A glutamate on a helix of the target sat where an antibody loop came to rest, hydrogen-bonded to both backbone and side chain. That target was the putative mRNA interferase YoeB from Bacteroidota, and the binder was an antibody Fv. Every structure and binding effect that follows came from computation, not measurement.

Here was the target: MIFQIKLSDEAEKDILSFRKSGNKSALKKIDIFIDELRINPYSGTGKPERLKHKNGNIWSRRIDSKNRLVYSVEENIVTVEIISAKGHYGDK

And the starting antibody: VH: EVKLVESGGGLVQPGGSLKLSCAASGISISDKGMSWVRQTPEKRLEWVAYISASEIVKYYPDTVKGRFTISRDNAKNSLYLQMSSLRSEDTAMYYCARLSSSKSHYGVPDVWGAGTTVTVSS VL: DIQMTQSPSSLSASLGGKVTITCKASQDIRNYLAWYQHKPGKGPRLLIQYASKLQPDIPSRFTGSGSGRDYSFSISNLEPEDIAIYYCLQSGYGYTFGGGTQLEIK

Folding the sequences together gives this model.
């Protein structure tokens, strides 16, 4: 099953900020995550973790010590929406 | 004046390659999704490629996947389509399109160029 | 892949009249449907998005309706400048255009 990947406006801005600041490591991680999310949003690199305190089927992956990729999985429409890529969204 | 101007079309033999360019003026494309759309000789419109504002997401229909590559240069306010392994069915008028903003999903084309013609013929 | 069936492929109508064009999707597209007008030598023009939301600067004589799989587009008070090809576009699951409708004024 191949998931469609969509980006929120916040996620687009976060990723553009990584390009502007020259954060190639974060961009490379996100690129790998996008490829993995298309195939299986629940497993892969970056320690996928469900954010149980959030409403909906929301997950995170670790980009680096400061940043997480936060996304929702909508199985009924076979879509992953990337919500944000900057900051530490989950508060564990 | 808001404008998208396509260039790089022409006559090419089957199996050949061609690179289309789209220059934007009077608007910025750096925060918008962009697409290429083509109109066939039969007057059908076909979506050809999508690229997100951040470039991290690209999509192609199966008809062109593996043969076409969409790219952008936000600093030059420009969009590109690299076409290879061209076939006669790729003959069309190719349009550059800026997508509208959407809070949650893909937008729809809301600004279009006038197009550039690609003819694939032996 | 989503198929879009647009009907009719062509139609002819009188000035001041009304026409209706339909698009049927192969599955529910959740109102992610747009309507375009296309004239030779120009890029298409967005008229309506999200099934019924009229774009700024588009006259109210253009209307859209529908939901699920079934969508309609109408032009009332037809004018000579309405001669064009009209297309629907679904954007709920990738992008699929309808086959187009050539409108002529008799």
């Amino acid at each position: 099953m191949i998931f469609q990947i969509k980006l929120s406006d916040e996620a687009e801005k976060d990723i553009l900020s990584f390009r502007k600041s020259g954060n190639k490591s974060a961009l490379k991680k996100i690129d790998i995550f996008i490829d993995e999310l298309r195939i299986n949003p629940y497993s892969g690199t970056g320690k996928p973790e469900r954010l149980k305190h959030k409403n909906g089927n929301i997950w995170s992956r670790r980009i680096d010590s400061k940043n997480r990729l936060v996304y929702s999985v909508e199985e009924n429409i076979v879509t992953v929406e990337i919500i944000s890529a900057k900051g530490h969204y989950g508060d564990k | 004046e808001v404008k998208l101007v396509e260039s790089g079309g022409g006559l090419v033999q089957p199996g050949g390659s061609l690179k289309l360019s789209c220059a934007a003026s009077g608007i910025s494309i750096s925060d918008k999704g962009m697409s290429w759309v083509r109109q066939t000789p039969e007057k059908r419109l076909e979506w050809v490629a999508y690229i997100s504002a951040s470039e991290i997401v690209k999509y192609y229909p199966d008809t062109v996947k593996g043969r076409f590559t969409i790219s952008r240069d936000n600093a030059k306010n420009s969009l590109y389509l690299q076409m290879s392994s061209l076939r006669s069915e790729d003959t069309a008028m190719y349009y550059c399109a800026r997508l509208s903003s959407s809070k949650s999903h893909y937008g729809v084309p809301d600004v279009w160029g006038a197009g550039t013609t690609v003819t694939v013929s032996s | 892949d989503i198929q879009m069936t647009q009907s009719p492929s062509s139609l002819s109508a009188s000035l001041g009249g009304k026409v209706t064009i339909t698009c049927k999707a192969s599955q529910d597209i959740r109102n992610y449907l747009a309507w375009y007008q296309h004239k030779p030598g120009k890029g298409p023009r967005l008229l309506i998005q999200y099934a019924s939301k009229l774009q700024p600067d588009i006259p109210s004589r253009f209307t859209g309706s529908g939901s699920g799989r079934d969508y309609s587009f109408s032009i009332s008070n037809l004018e000579p400048e309405d001669i064009a090809i009209y297309y629907c576009l679904q954007s709920g699951y990738g992008y699929t255009f309808g086959g187009g409708t050539q409108l002529e004024i008799k």

Numbering ran sequentially along each chain, not by an antibody scheme. Our glutamate, target E12, met CDR-H2, while CDR-H3 and the light chain approached the target's strands and a loop. I'll label binder residues heavy-chain or light-chain; whatever they contact belongs to the target.

## Step 1: Two heavy-chain loops

We began with heavy-chain I56V/K58T/L99R/H105Y. The isoleucine lay against target L7, I15, I30 and D31; the lysine grazed R38, the histidine grazed K6, and the leucine had no stable partner.

The modelled interface improved, making this the current lead. Heavy-chain V56 met I15 and I34, Y105 settled against S8 and E81, and neighbouring heavy-chain Y106 gained a hydrogen bond to E74. Fuller coverage of the strands may have helped, though no change was isolated.

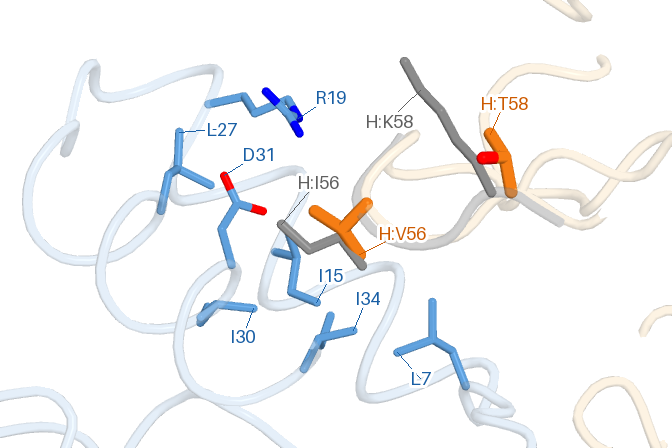
Heavy-chain I56V/K58T near target L7, I15 and I34, with old side chains gray, new ones orange and target residues blue. Only one of the repeated predictions is pictured each time, with dashes for its possible hydrogen bonds; some don't hold up in repeat predictions, and the text doesn't count them.

## Step 2: Two glycines

Light-chain G92I/G94N replaced CDR-L3 glycines whose backbones hydrogen-bonded to target Q4.

Predicted affinity rose, and both changes were kept. Those bonds survived, and the isoleucine reached I77, plausibly burying hydrophobic surface that glycine could not.

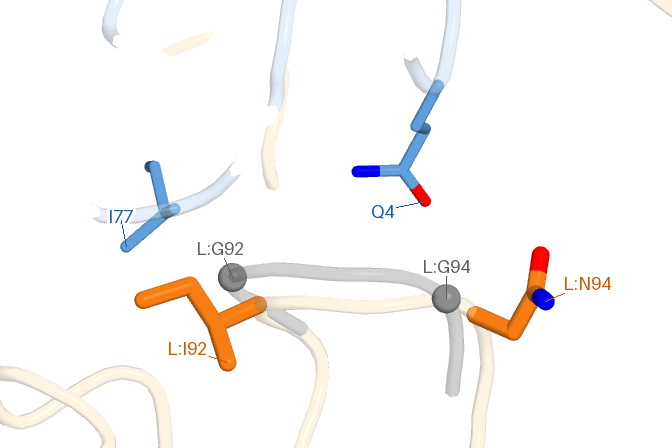
Light-chain G92I/G94N beside target Q4 and I77.

## Step 3: A methyl and a proline

Heavy-chain I29L/S54T came with light-chain Y93P. The isoleucine had no lasting contact; the serine hydrogen-bonded to E12 and, through its backbone, R19, and touched I15. The tyrosine rested on Q4.

The set was predicted to boost binding and became the current lead. Threonine kept the hydrogen bonds and added packing against E12 and L16. Proline met I77 and T79, its backbone bonding to K6. The extra methyl, a stiffer loop, or both could explain the gain.

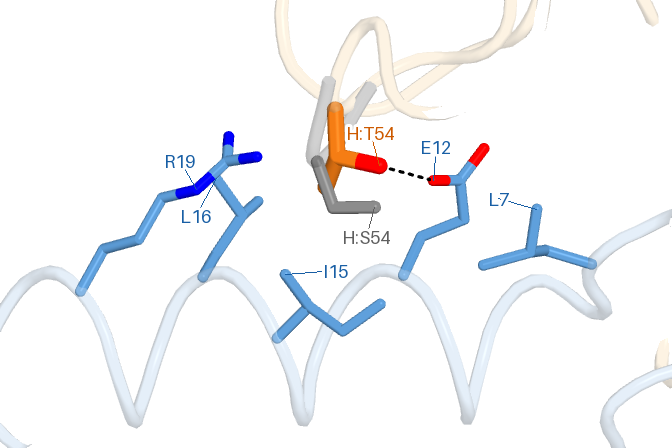
Heavy-chain S54T beside target E12, I15, L16 and R19.

## Step 4: Three loops together

Next came heavy-chain V56L/R99S/Y106Q with light-chain P93L. The valine skimmed the patch around I15, the arginine by now formed a salt bridge with D9, the tyrosine bonded to E74, and the proline engaged K6, I77 and T79.

Predicted affinity fell sharply, and the current lead stayed. Heavy-chain L56 gained I15 and I34, but the salt bridge and both residues' hydrogen bonds vanished, probably outweighing that packing.

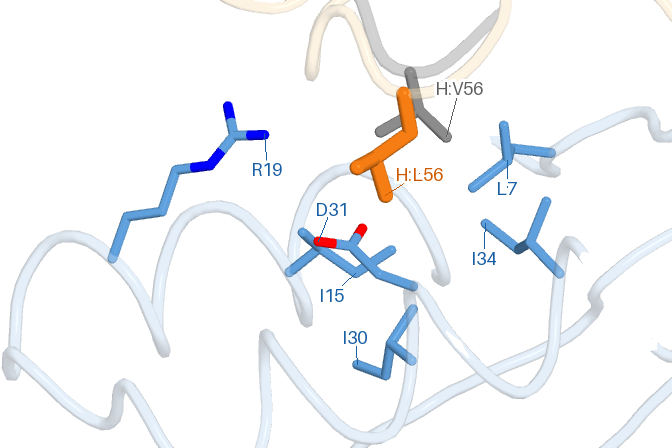
Heavy-chain V56L near target L7, I15 and I34.

## Step 5: Facing the helix

Heavy-chain A53G/T54G/S104N accompanied light-chain P93Y. Alanine and threonine had held E12, serine had bonded to E81, and proline had covered I77 and T79.

The modelled interface deteriorated badly, so these were dropped. The glycines retained only backbone bonds, the asparagine lost E81, and the tyrosine lay on Q4 and V78 instead. Losses at both helix and strands likely added up.

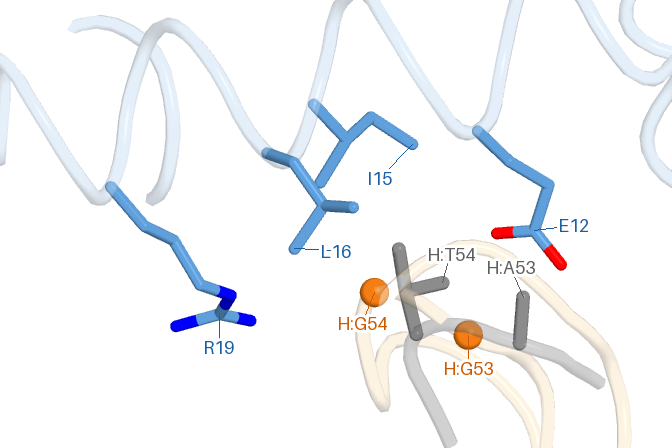
Heavy-chain A53G/T54G beside target E12, I15, L16 and R19.

## Step 6: Three hydroxyls

In heavy-chain T54N/S101L/Y105F, the threonine had gripped E12 and the serine had brushed D9. The tyrosine had spanned K6, T79 and E81 while bonding to E74.

This was predicted to diminish binding greatly and was discarded. The antibody could not be placed reliably, so blaming the lost hydroxyl bonds remained a guess.

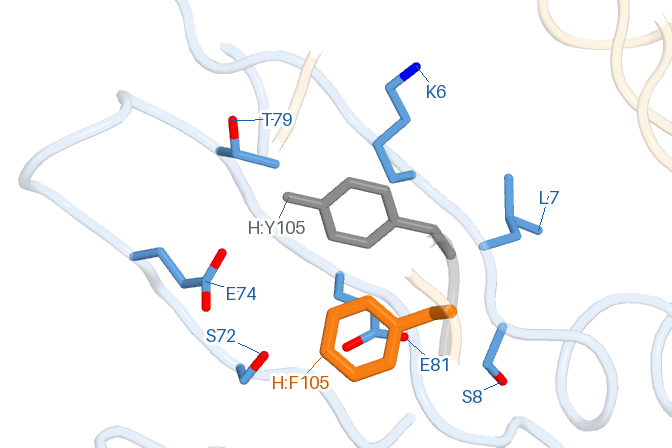
Heavy-chain Y105F, overlaid on the earlier pose, near target K6, E74, T79 and E81.

## Step 7: An acid by the strand

Heavy-chain S30A/Y59E replaced a serine grazing L16 and a tyrosine that lay along Q4, I5 and K6, bonding to the I5 backbone.

Predicted affinity fell, and neither change was kept. The alanine had no stable contact, and the glutamate retained only Q4. A flexible acid probably could not cover that strand as a flat ring did.

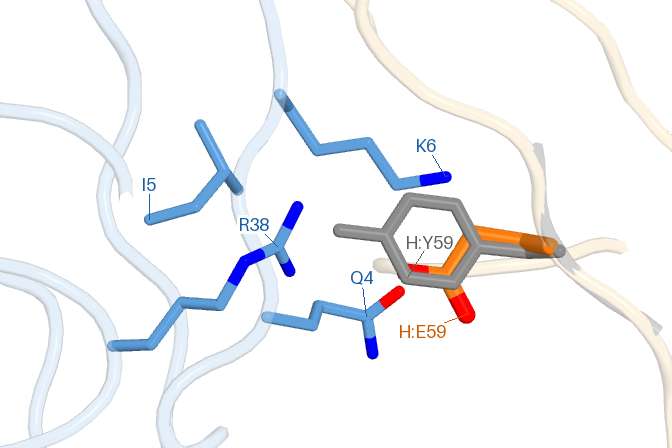
Heavy-chain Y59E beside target Q4, I5, K6 and R38.

## Step 8: Moving positive charge

Heavy-chain A53G/T54K/S104A was paired with light-chain R30G. The first two old residues had held E12, the serine had bonded to E81, and the arginine had formed a salt bridge with E74.

A steep fall in predicted affinity left the current lead in place. No trustworthy arrangement emerged. Lysine might seem suited to E12, but it lacked threonine's hydroxyl, and target R19 was nearby.

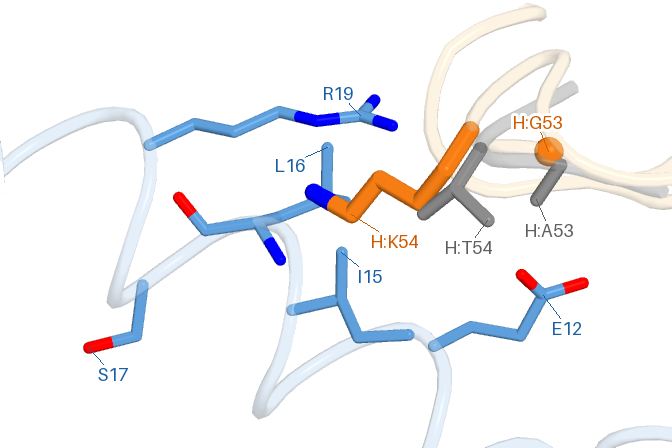
Heavy-chain A53G/T54K, superimposed on the earlier pose, near target E12, L16 and R19.

## Step 9: Mostly close relatives

Heavy-chain D31S/V56I/S104T arrived with light-chain Y32F. The aspartate and tyrosine had no regular partners, the valine skimmed I15 and I34, and the serine bonded to E81.

Predicted affinity was essentially unchanged, so the current lead remained. Isoleucine packed against I15 and I34, while threonine touched E81 without the hydrogen bond. These positions may have tolerated similar residues, or gains and losses cancelled.

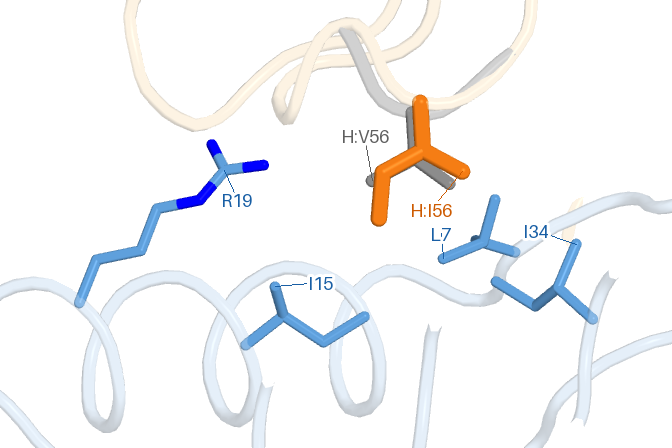
Heavy-chain V56I among target L7, I15, R19 and I34.

## Step 10: An arginine in, an arginine out

Heavy-chain Y59R/R99I exchanged the tyrosine along Q4, I5 and K6 and the arginine paired with D9.

The modelled interface deteriorated severely, and the pair was set aside. There was no dependable structure to inspect, but removing a ring and a salt bridge plausibly loosened two anchors at once.

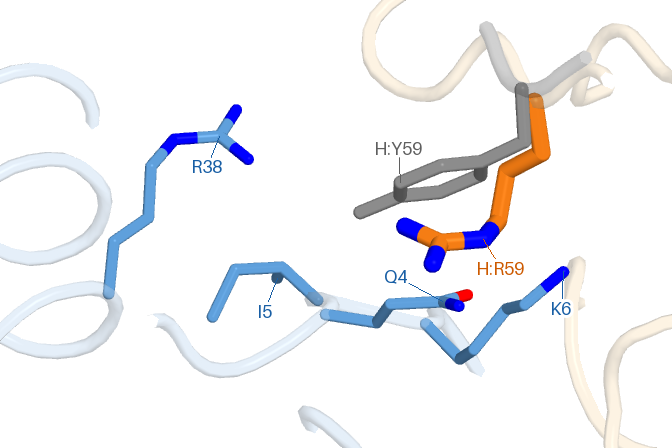
Heavy-chain Y59R, laid onto the earlier pose, beside target Q4, I5, K6 and R38.

## Step 11: Two tyrosines and a serine

Now consider heavy-chain Y50F/Y59N/S104G. The first tyrosine had brushed K6, the second had bonded to the I5 backbone, and the serine had bonded to E81.

Predicted affinity fell far below that of the current lead, which stayed. Asparagine only grazed the strand, and the other two made no lasting contact. Unchanged heavy-chain Y105 also lost its K6 packing, suggesting that the disturbance spread.

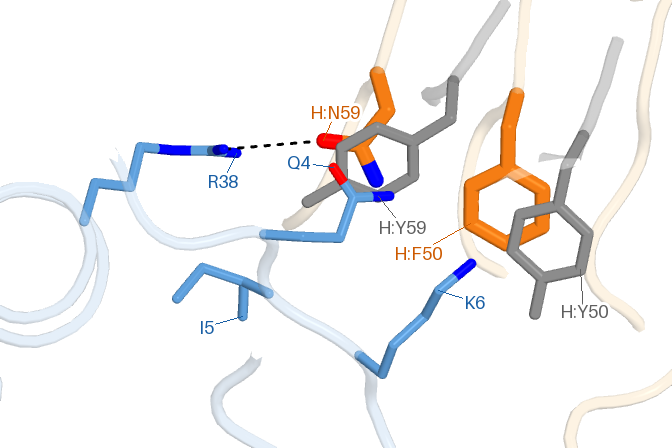
Heavy-chain Y50F/Y59N near target Q4, I5, K6 and R38.

## Step 12: Around the target's acids

Heavy-chain T54M/S100K/S102Y/Y106H replaced, in order, residues that bonded to E12, grazed D9, made a backbone bond to D9, and bonded to E74.

The combination was predicted to diminish binding and was not adopted. Methionine preserved the helix packing and backbone bonds but lost the side-chain bond to E12. The bonds to D9 and E74 from the replaced residues went too, pointing to lost polar contacts as a likely cause.

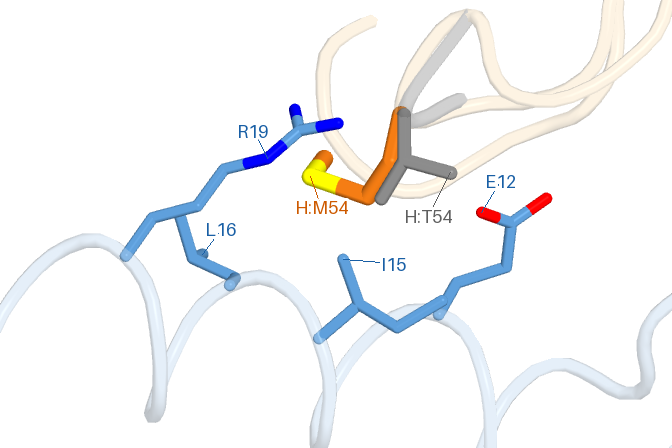
Heavy-chain T54M beside target E12, I15, L16 and R19.

## Step 13: Neighbouring serines

Heavy-chain S101N/S102T altered two serines at D9, the first brushing it and the second bonding through its backbone.

The modelled interface deteriorated, so the serines stayed. Both replacements merely skimmed D9, and heavy-chain Y105 lost its backbone bond to E81. Perhaps the larger side chains shifted the loop.

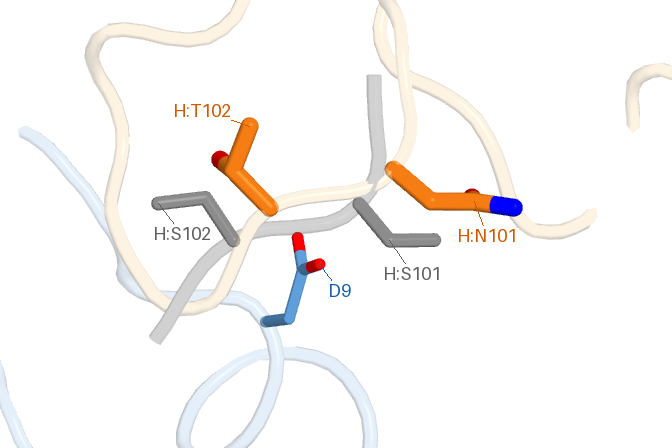
Heavy-chain S101N/S102T beside target D9.

## Step 14: One change in each chain

Heavy-chain V57I joined light-chain N94P. The valine had nestled against I5 and L7, and the asparagine had hydrogen-bonded to Q4 and K6.

Predicted affinity fell steeply, and both were rejected. The model found no convincing placement. Proline could not donate asparagine's hydrogen bonds, and isoleucine may have crowded the strand.

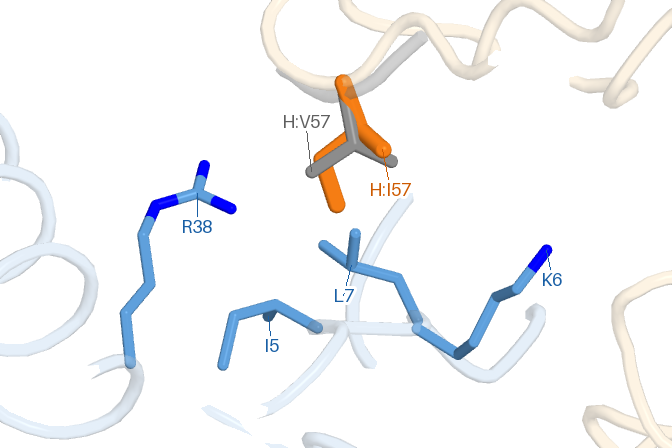
Heavy-chain V57I, overlaid on the earlier pose, near target I5, K6 and L7.

## Step 15: The pair plus a tyrosine

Heavy-chain V57I/S102Y with light-chain N94P revisited those strand contacts and also replaced the serine whose backbone bonded to D9.

The trio was predicted to diminish binding greatly and was not kept. Placement was again uncertain. Because the isoleucine and proline always appeared together, neither could be singled out.

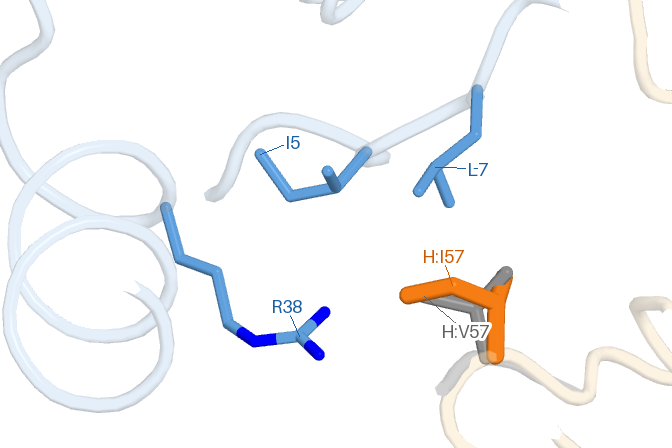
Heavy-chain V57I, set onto the earlier pose, near target I5, L7 and R38.

## Step 16: All three heavy-chain loops

Heavy-chain S30A/Y50K/T54I/Y105I replaced two residues lightly touching L16 and K6, the threonine at E12, and the tyrosine spanning K6, E74, T79 and E81.

The modelled interface deteriorated markedly, leaving the current lead unchanged. New contacts could not be read with confidence, although neither isoleucine could have supplied the side-chain hydrogen bonds those target acids had received.

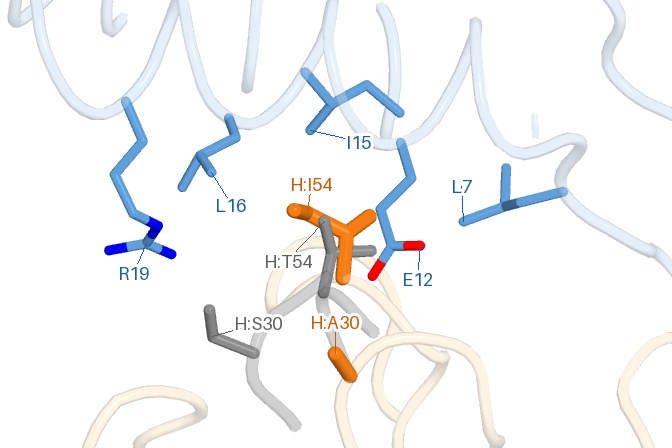
Heavy-chain S30A/T54I, superimposed on the earlier pose, near target E12, I15 and L16.

## Step 17: Both third loops

Heavy-chain S100T/S104I/Y106T came with light-chain P93Y. The old heavy-chain residues had grazed D9, bonded to E81 and bonded to E74, respectively; the proline had engaged K6, I77 and T79.

Predicted affinity fell a long way, and the set was dropped. Heavy-chain I104 scarcely reached E81, heavy-chain T106 touched K6 instead of E74, and light-chain Y93 rested on Q4. Neighbours lost hydrogen bonds too, suggesting a disrupted polar network.

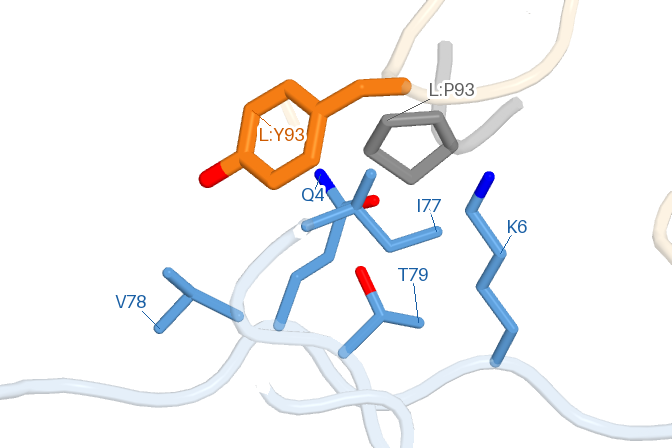
Light-chain P93Y near target Q4, K6, I77 and T79.

## What this target wanted

The best design came from step 3, carrying heavy-chain I29L/S54T/I56V/K58T/L99R/H105Y and light-chain G92I/Y93P/G94N. Its modelled interface was confidently placed and far better than the starting one.

Its sequence was: VH: EVKLVESGGGLVQPGGSLKLSCAASGISLSDKGMSWVRQTPEKRLEWVAYISATEVVTYYPDTVKGRFTISRDNAKNSLYLQMSSLRSEDTAMYYCARRSSSKSYYGVPDVWGAGTTVTVSS VL: DIQMTQSPSSLSASLGGKVTITCKASQDIRNYLAWYQHKPGKGPRLLIQYASKLQPDIPSRFTGSGSGRDYSFSISNLEPEDIAIYYCLQSIPNYTFGGGTQLEIK

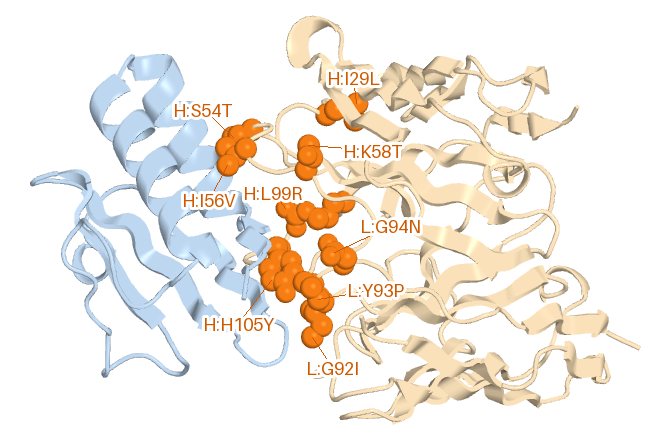
The final complex, with the target pale blue, the binder pale orange and side chains that differ from the start as orange spheres.

So what should you take away? At the helix, the predictions favored heavy-chain A53 and T54, combining a hydroxyl for target E12 with compact packing against I15 and L16. Along the strand from Q4 to L7, they favored a small hydrophobe at heavy-chain 57, tyrosine at heavy-chain 59, and light-chain P93 and N94 for hydrogen bonds, with the proline also covering I77 and T79.

The target's other acids were best served by polar partners: heavy-chain R99 and S102 for D9, heavy-chain Y105 and Y106 with light-chain R30 for E74, and serine, or perhaps threonine, at heavy-chain 104 for E81.

The predictions disfavored stripping those polar groups, replacing heavy-chain Y59 with charged or small residues, swapping light-chain P93 for something larger, or putting bulky residues in place of the CDR-H3 serines. Extra packing at heavy-chain 56 never rescued such losses. Since every step combined changes, these preferences remained inferences.